Side-chain variants of a minibinder against a bacterial ChaB family protein

Target, a ChaB family protein from Bacteria: MPYQDIQDLPDNVKNHLPKHASEIFLAAFNSAIEEYDEEETAFKVAWAAVKRDYEKGEDDNWHPKPD

Starting design, an 87-residue minibinder: SLTAMIESFFGRQVKMMGDPKVAALYEEFKAAGNDPKKQIKVLSKAVKLLEKKKKAKKGADDYDEPISMFQYAIDRFKKMAKALAAQ

This is the structural model for those sequences.
């Protein structure tokens, strides 16, 4: 099922991603659900999209990659 | 079905992680049948276990995807339990 906004995302997503990364996650997840209709694949795609530009810090919070 | 999808995913996590505690929770999830309240309890234990493993491991090990899947399942089972209680 698609998500309507970033506040609906799972706790480990919305509590640890900054707003822009959560928006990337949401868009990638919903696009993948529309294309594949499979939640496991959609979570894989969404996390991959976030990891392209963001990295996890020591405190488990995500921040933009250096560049 | 949601139960079948999560059971299949959970089984793959057991194989991938090779952790007896994860395997024990998988057996608990199978034993819960289609009872959303029992399924939520087991999945909540699984999330707590994976969060603990994530904190104990620094670096590239990535528990974020399976935690996300289990949280998604918990949210869906909560909706099912709420709908049943309203009947």
């Amino acid at each position: 099922m698609p998500y309507q906004d970033i506040q609906d995302l799972p706790d480990n997503v919305k509590n640890h991603l900054p707003k822009h990364a959560s928006e990337i996650f949401l868009a990638a997840f919903n696009s993948a659900i529309e294309e594949y209709d499979e939640e496991e694949t959609a979570f894989k795609v969404a996390w991959a999209a976030v990891k392209r530009d963001y990295e996890k810090g020591e405190d488990d919070n995500w921040h933009p990659k250096p560049d | 079905s949601l139960t079948a999808m999560i059971e299949s995913f959970f089984g793959r996590q057991v194989k991938m992680m090779g952790d007896p505690k994860v395997a024990a929770l998988y057996e608990e999830f199978k034993a819960a049948g289609n009872d959303p309240k029992k399924q939520i309890k087991v999945l909540s234990k699984a999330v707590k276990l994976l969060e603990k493993k994530k904190k104990a491991k620094k670096g590239a090990d990535d528990y974020d995807e399976p935690i996300s899947m289990f949280q998604y399942a918990i949210d869906r089972f909560k909706k099912m339990a709420k709908a049943l209680a309203a009947q």

The site was a largely helical face of the target, where the aromatic residues F43 and W47 lay among P10, N12, acidic E39 and E40, and basic K44 and K56. The starting binder met it mainly with helix 4. Binder D64 rested on target W47, formed a salt bridge with K56 and made a backbone hydrogen bond to N12. Binder S68 hydrogen-bonded to target N12 and W47, and binder Y72 to target E39. Both joined binder M69 in covering target F43. Binder E65, I67 and Q71 lay against target K44, N12 and P10, respectively. Outside this helix, binder M5, F9 and R12 met the target's E39 and E40 patch, while binder K54 and K58 paired with target D60 and E58.

All structures and binding effects described here were computed, and none was measured. Each variant was made from and compared with the template, meaning the best design up to that point.

Variant 1. K58E was predicted to be binding-neutral. In the template, this lysine in the binder loop before helix 4 formed a salt bridge with target E58. Glutamate reversed the charge and found no lasting partner on the target. The salt bridge therefore seemed to contribute little, as is common for charge pairs that water can easily reach. The change was not kept.

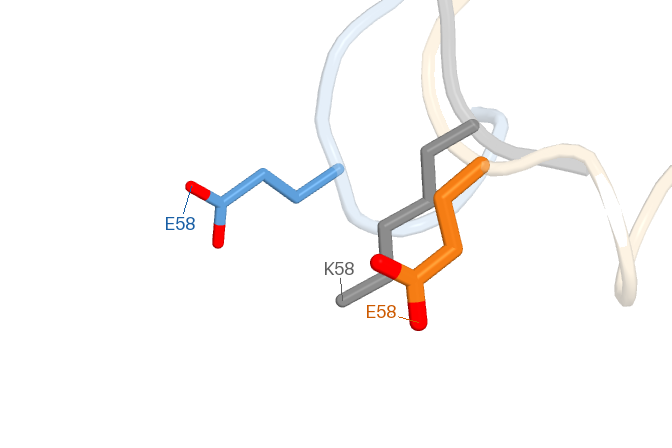
Binder change K58E beside target E58, with the old side chain in gray, the new one in orange and the target in blue. Only one of the repeated predictions is pictured each time, with dashes for its possible hydrogen bonds; the text follows the consensus of the predictions, so the two can differ.

Variant 2. R12N and Y72V together were predicted to leave the binder holding the target far less tightly. Binder R12, in helix 1, had formed a salt bridge with target E40. Binder Y72, in helix 4, had hydrogen-bonded to target E39 and lain against E39 and F43. The variant could not be placed reliably on the target, so its contacts were unknown. Asparagine lacks the charge of arginine, and valine has neither the reach nor the hydroxyl of tyrosine, so either loss could have mattered. The template stayed as it was.

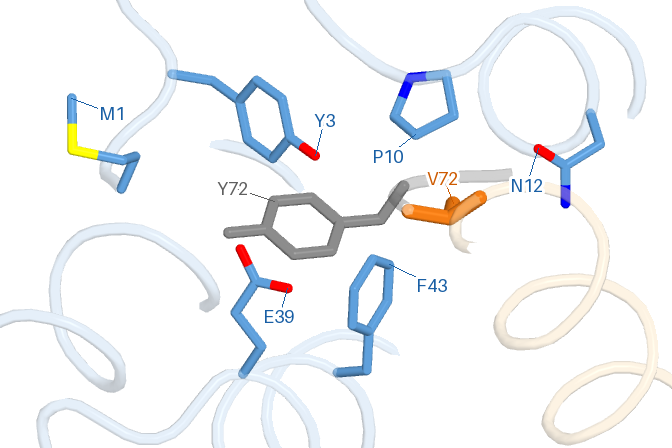
Binder change Y72V, with target M1, Y3, P10, N12, E39 and F43.

Variant 3. The K58R and Q71L substitutions enhanced predicted affinity for the target. In the binder loop, arginine preserved the salt bridge to target E58. In helix 4, glutamine had touched only target P10, whereas leucine lay against N12 as well. A nonpolar side chain suits the hydrocarbon ring of proline, which made better packing a plausible explanation, although neither change was tried alone. Both were carried forward in the new template.

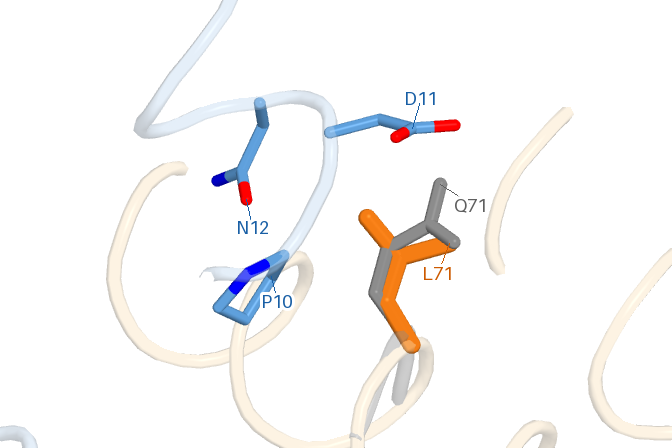
Binder change Q71L, with target P10, D11 and N12.

Variant 4. Modelled binding after I67E was worse than that of the template. The isoleucine, in binder helix 4, had rested against target N12. Glutamate made no persistent contact, and the binder adopted a different orientation on the target. A charged group may have been poorly accommodated here, since a carboxylate is costly to withdraw from water without a partner. Isoleucine was retained.

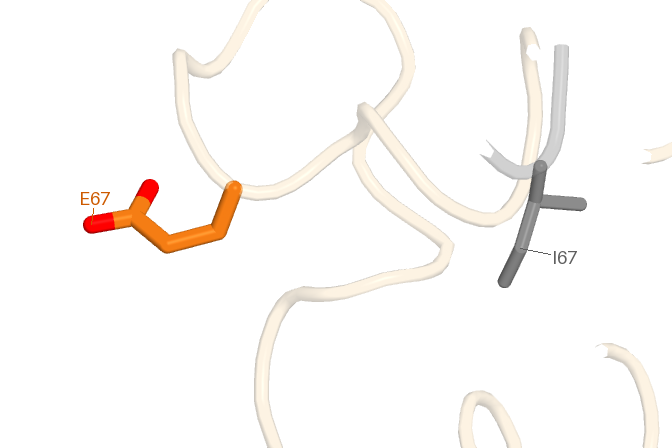
Binder change I67E, with the earlier binder superimposed on the new pose and no target residue near enough to draw.

Variant 5. The F9L variant seemed, by prediction, to bind about as strongly as the template. The phenylalanine in binder helix 1 had leaned on target E40, and the smaller leucine lost steady contact. Elsewhere, binder S68 gave up its hydrogen bond to target N12 and touched P10, binder M69 lost contact with target E39, and binder R76 gained a salt bridge to that glutamate. These gains and losses may have offset one another. The template was unchanged.

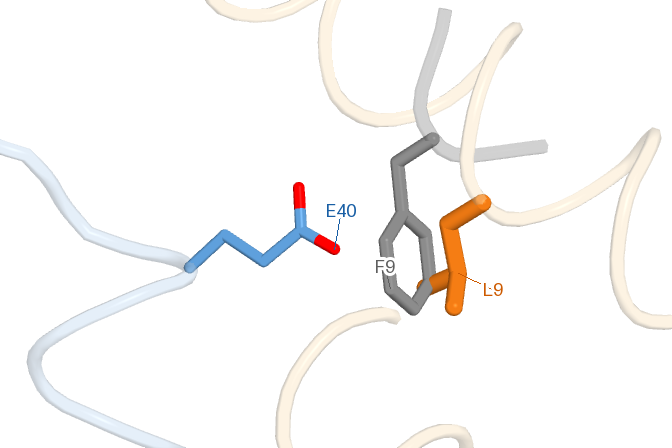
Binder change F9L, with target E40.

Variant 6. D64R was a large loss for predicted binding. The aspartate, early in binder helix 4, had lain on target W47, paired with K56 and made a backbone hydrogen bond to N12, though it also sat near the like charge of target D60. No dependable bound arrangement emerged for the arginine variant. Placing a positive charge beside target K56 probably turned an attraction into a repulsion, for which any pairing with target D60 did not compensate. The change was discarded.

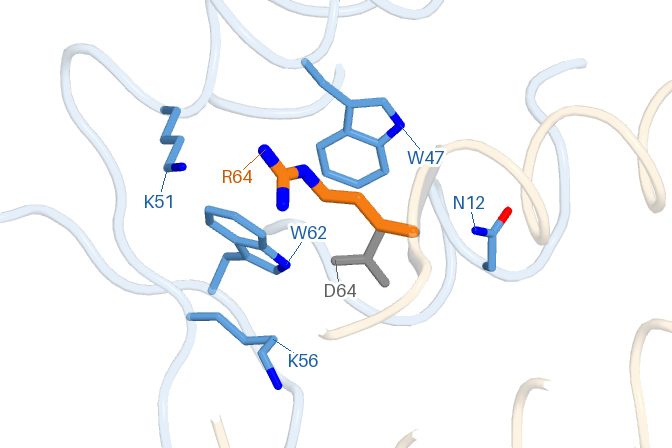
Binder change D64R, with target N12, W47, K51, K56 and W62.

Variant 7. E65Q with S68W, both in helix 4, was expected to leave the binder attached much less tightly. Binder residue 65 moved from target K44 to W47. At binder position 68, tryptophan reached target V13, L17, F25, F43 and W47, but the serine's hydrogen bonds to target N12 and W47 were gone. The binder shifted, bringing its Y72 against target Y3 and F29 and its R76 into a salt bridge with target E39. It also lost the backbone hydrogen bonds from its A60 and D64 to target K56 and N12, and the salt bridge from its D61 to target K51. The bulky ring may have displaced the binder at a cost that extra packing could not repay, although E65Q could have contributed. Neither change was kept.

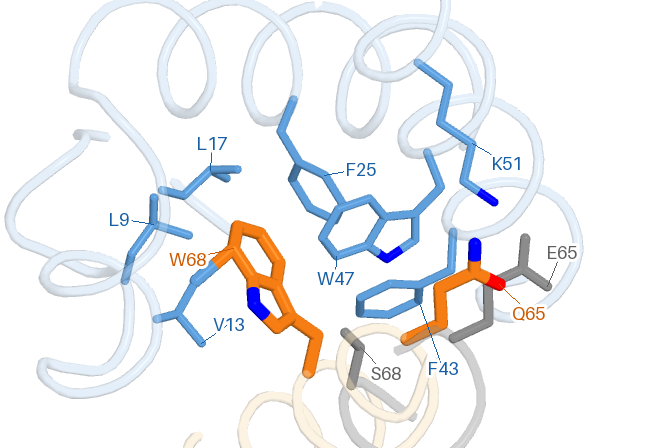
Binder changes S68W and E65Q, with target L9, V13, L17, F25, F43, W47 and K51.

Variant 8. The E65M substitution enhanced computed affinity for the target. Glutamate at this helix 4 position had contacted only target K44. Methionine kept that contact and extended onto target F43 and W47. Its flexible, nonpolar side chain probably suited these aromatic rings better than a carboxylate did. This variant became the template.

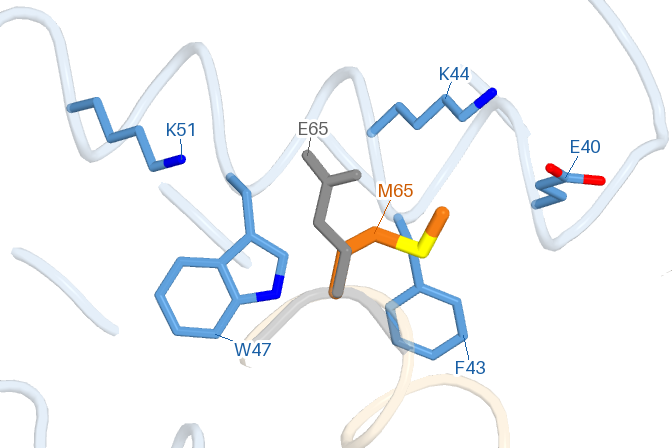
Binder change E65M, with target E40, F43, K44, W47 and K51.

Variant 9. Predicted binding after R76W was on par with that of the template. The arginine, farther along binder helix 4, had only grazed target M1, whereas tryptophan settled against it. Chain ends are often mobile, which may explain why closer contact there brought no clear benefit. Arginine was retained.

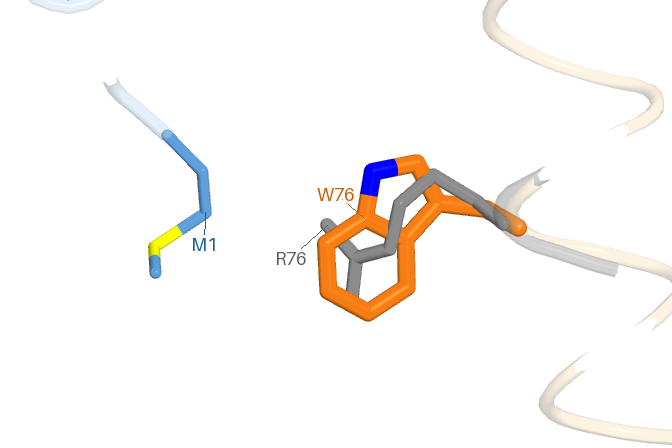
Binder change R76W, with target M1.

Variant 10. The variant carrying D61N and L71R appeared in the modelling to bind less strongly than the template. Binder D61, in the loop, had contacted target K51 and W62 and formed a salt bridge with the lysine, while asparagine touched target K56 instead. Arginine at binder position 71 kept the leucine's contacts with target P10, D11 and N12 and added a salt bridge to D11. The decline could have reflected the altered loop contacts, a preference for a nonpolar residue over target P10, or both. Neither change was carried forward.

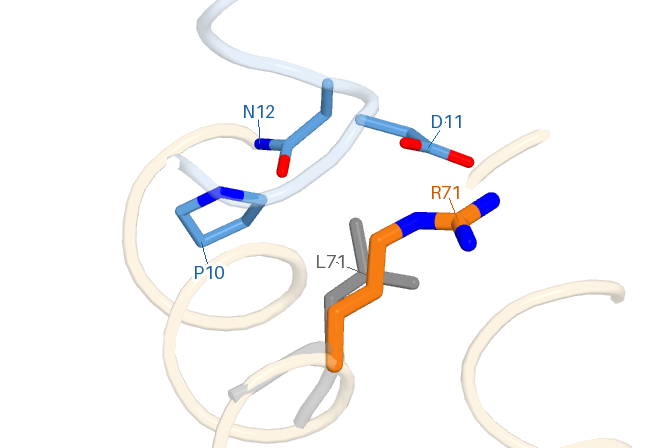
Binder change L71R, with target P10, D11 and N12.

Variant 11. A60D was computed to be a severe loss for binding. The alanine, in the binder loop, had made a backbone hydrogen bond to target K56, and the aspartate variant yielded no trustworthy complex. A backbone bond does not in itself require alanine, so the contacts did not explain the result. One possibility was that a larger, charged side chain disturbed a loop already carrying binder D61 and D62. Alanine was retained.

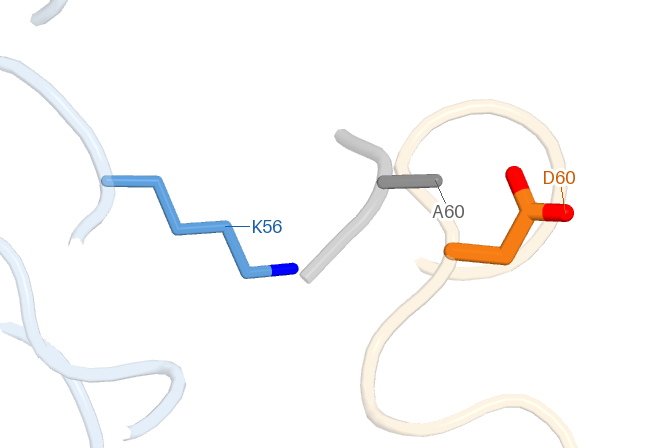
Binder change A60D, with target K56.

Variant 12. A4D and I67A were predicted to leave the binder holding the target about as tightly as before. Binder position 4, in helix 1, had no stable contact with either side chain. In helix 4, alanine only brushed target N12, where isoleucine had lain more fully against it. That packing thus appeared dispensable, suggesting that the decline with I67E arose from introducing glutamate more than from removing isoleucine. The template was unchanged.

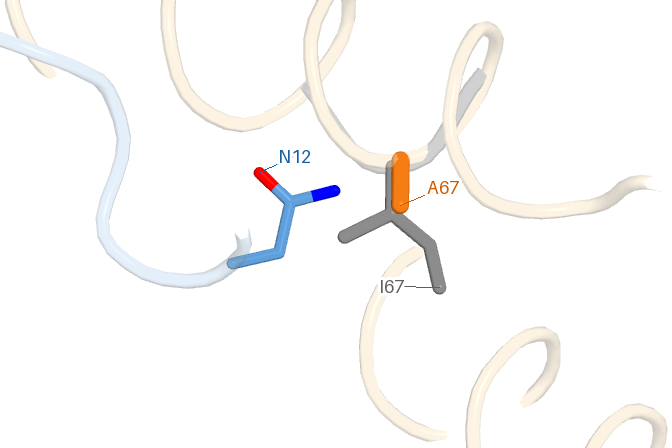
Binder change I67A, with target N12.

Variant 13. The M69A substitution reduced predicted affinity for the target. Methionine in binder helix 4 had spanned target E39, E40 and F43, but alanine reached only F43. Binder Y72 gained contact with target Y3 and a hydrogen bond to the backbone of target M1, while binder L71 lost contact with target D11. The long methionine probably helped by covering the hydrocarbon portions of the glutamates beside the aromatic ring. It was retained.

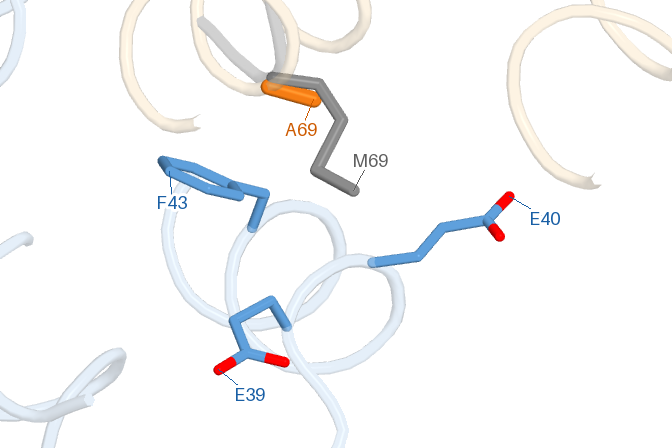
Binder change M69A, with target E39, E40 and F43.

Variant 14. Computed binding after D61E was comparable to that of the template. The aspartate in the binder loop had rested on target K51 and W62 and formed a salt bridge with K51. Glutamate kept the charge but held none of these contacts steadily. They therefore seemed unnecessary, and their loss alone was unlikely to explain variant 10, where the missing negative charge or L71R may have mattered more. The change was not adopted.

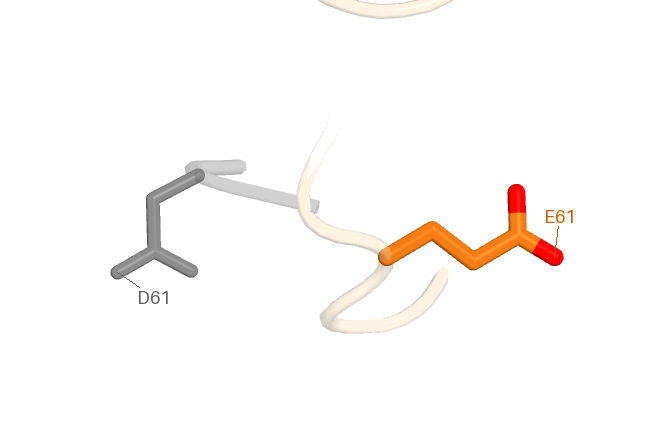
Binder change D61E, with the earlier binder superimposed on the new pose and no target residue near enough to draw.

Variant 15. The D64W variant was predicted to bind the target more strongly than the template. This helix 4 change gave up the salt bridge with target K56 but removed a negative charge from the vicinity of target D60. Tryptophan preserved the backbone hydrogen bond to target N12 and spread across target N12, H16, W47, K56, D60 and W62. Binder K54 also no longer lay near the like charge of target K56. Broad packing by the indole ring, perhaps aided by reduced repulsion, apparently outweighed the lost charge pair. The variant became the template.

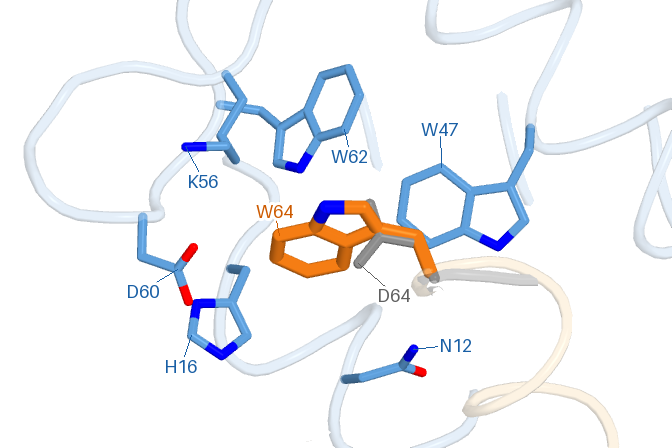
Binder change D64W, with target N12, H16, W47, K56, D60 and W62.

Variant 16. D62W combined with W64L was a large loss for modelled binding. In the binder loop, D62 had formed a salt bridge with target K51, and tryptophan found no lasting contact in its place. Leucine at binder position 64 touched only target W47 and W62, losing the wider packing and the backbone hydrogen bond to target N12. Binder M65 also came away from target W47. Leucine was probably too small for this surface, but its effect could not be separated from that of the loop change. Both were discarded.

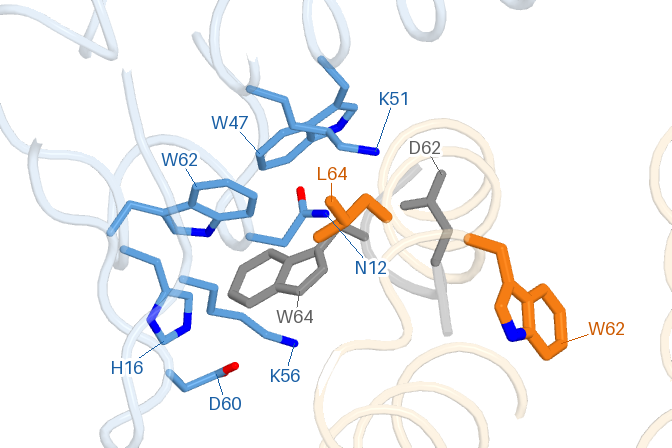
Binder changes W64L and D62W, with target N12, H16, W47, K51, K56, D60 and W62.

Variant 17. R12H was expected to leave the binder attached about as tightly as the template. Arginine in binder helix 1 had formed a salt bridge with target E40, which the shorter, mostly uncharged histidine scarcely reached. The salt bridge thus seemed to add little. This pointed to Y72V as the likelier cause of the loss in variant 2, although histidine and asparagine need not behave alike. The template was unchanged.

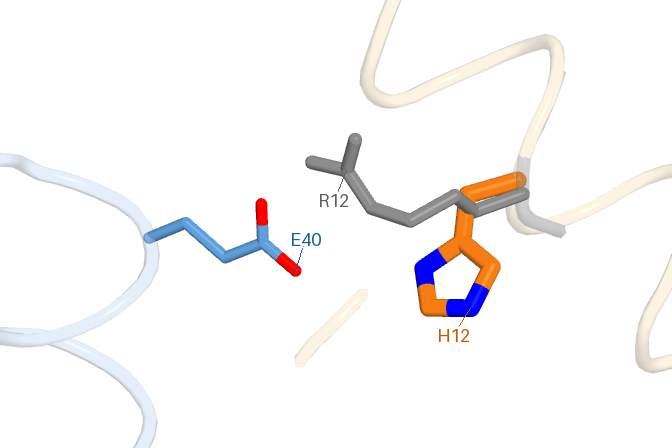
Binder change R12H, with target E40.

Variant 18. The I67L substitution was neutral with respect to predicted affinity. Leucine at this helix 4 position made only glancing contact with target N12, against which isoleucine had rested. As with alanine, a looser contact seemed acceptable when the side chain remained nonpolar. The change was not kept.

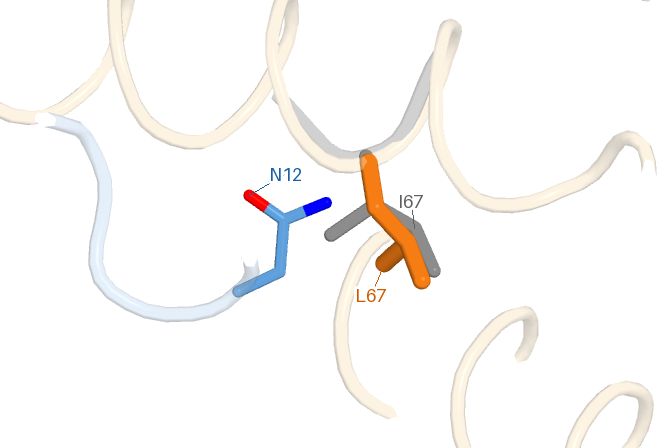
Binder change I67L, with target N12.

Variant 19. Predicted binding after S68I was far worse than that of the template. The serine in binder helix 4 had hydrogen-bonded to target N12 and W47 while sitting against F43. The isoleucine variant could not be positioned with any certainty. Its branched side chain is larger and has no hydroxyl, so crowding and lost hydrogen bonds were both plausible causes, as they had been for the variant containing S68W. Serine was retained.

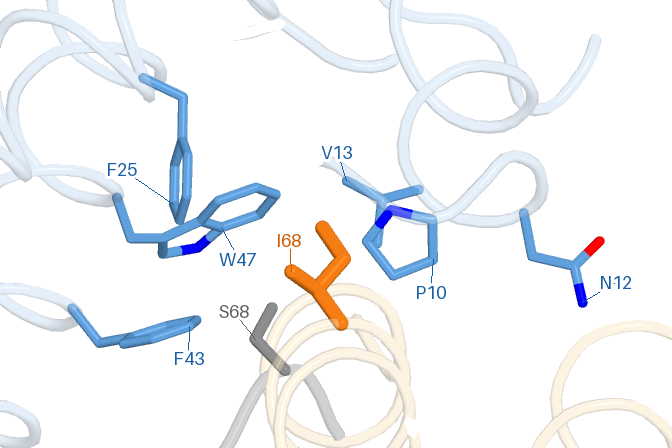
Binder change S68I, with target P10, N12, V13, F25, F43 and W47.

The best design overall was variant 15, which carried K58R, D64W, E65M and Q71L. It was predicted to bind far better than the starting design, and its interface was modelled with confidence.

Final design: SLTAMIESFFGRQVKMMGDPKVAALYEEFKAAGNDPKKQIKVLSKAVKLLEKKKKAKRGADDYWMPISMFLYAIDRFKKMAKALAAQ

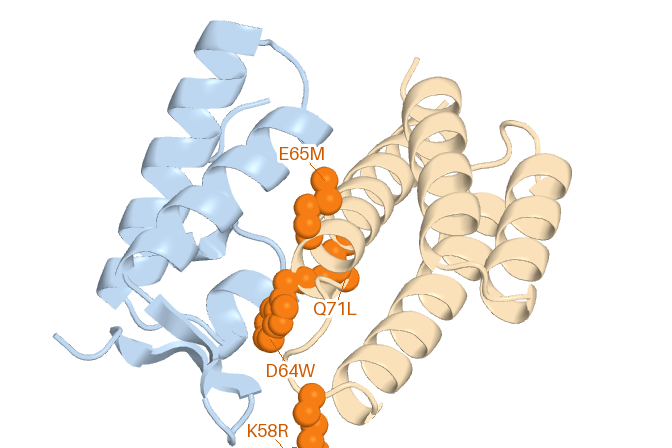
The whole final complex, with the target in pale blue, the binder in pale orange and the side chains that differ from the start as orange spheres.

Taken together, the predictions favored a binder whose helix 4 covered target F43 and W47 with large, mostly nonpolar side chains arranged around a small polar one. On the binder, this meant tryptophan at 64 for the surface around target H16, W47 and W62, methionines at 65 and 69 against target F43 and its neighbors, and serine at 68 to hydrogen-bond with target N12 and W47. Leucine at binder position 71, over target P10, and tyrosine at 72, against target E39 and F43, were also favored, though only on the evidence of paired changes. Binder position 67 accepted several nonpolar residues, and the salt bridges made by binder residues 12, 58 and 61 could each be lost with little predicted effect.

The predictions argued against bulk at binder position 68, arginine at 64, shortening the methionine at 69, and acidic residues at 60 or 67. They also disfavored shrinking binder W64 while replacing D62. Added contacts alone were no assurance of better predicted binding, and the favored variants extended their packing while keeping the hydrogen bonds to target N12 and W47.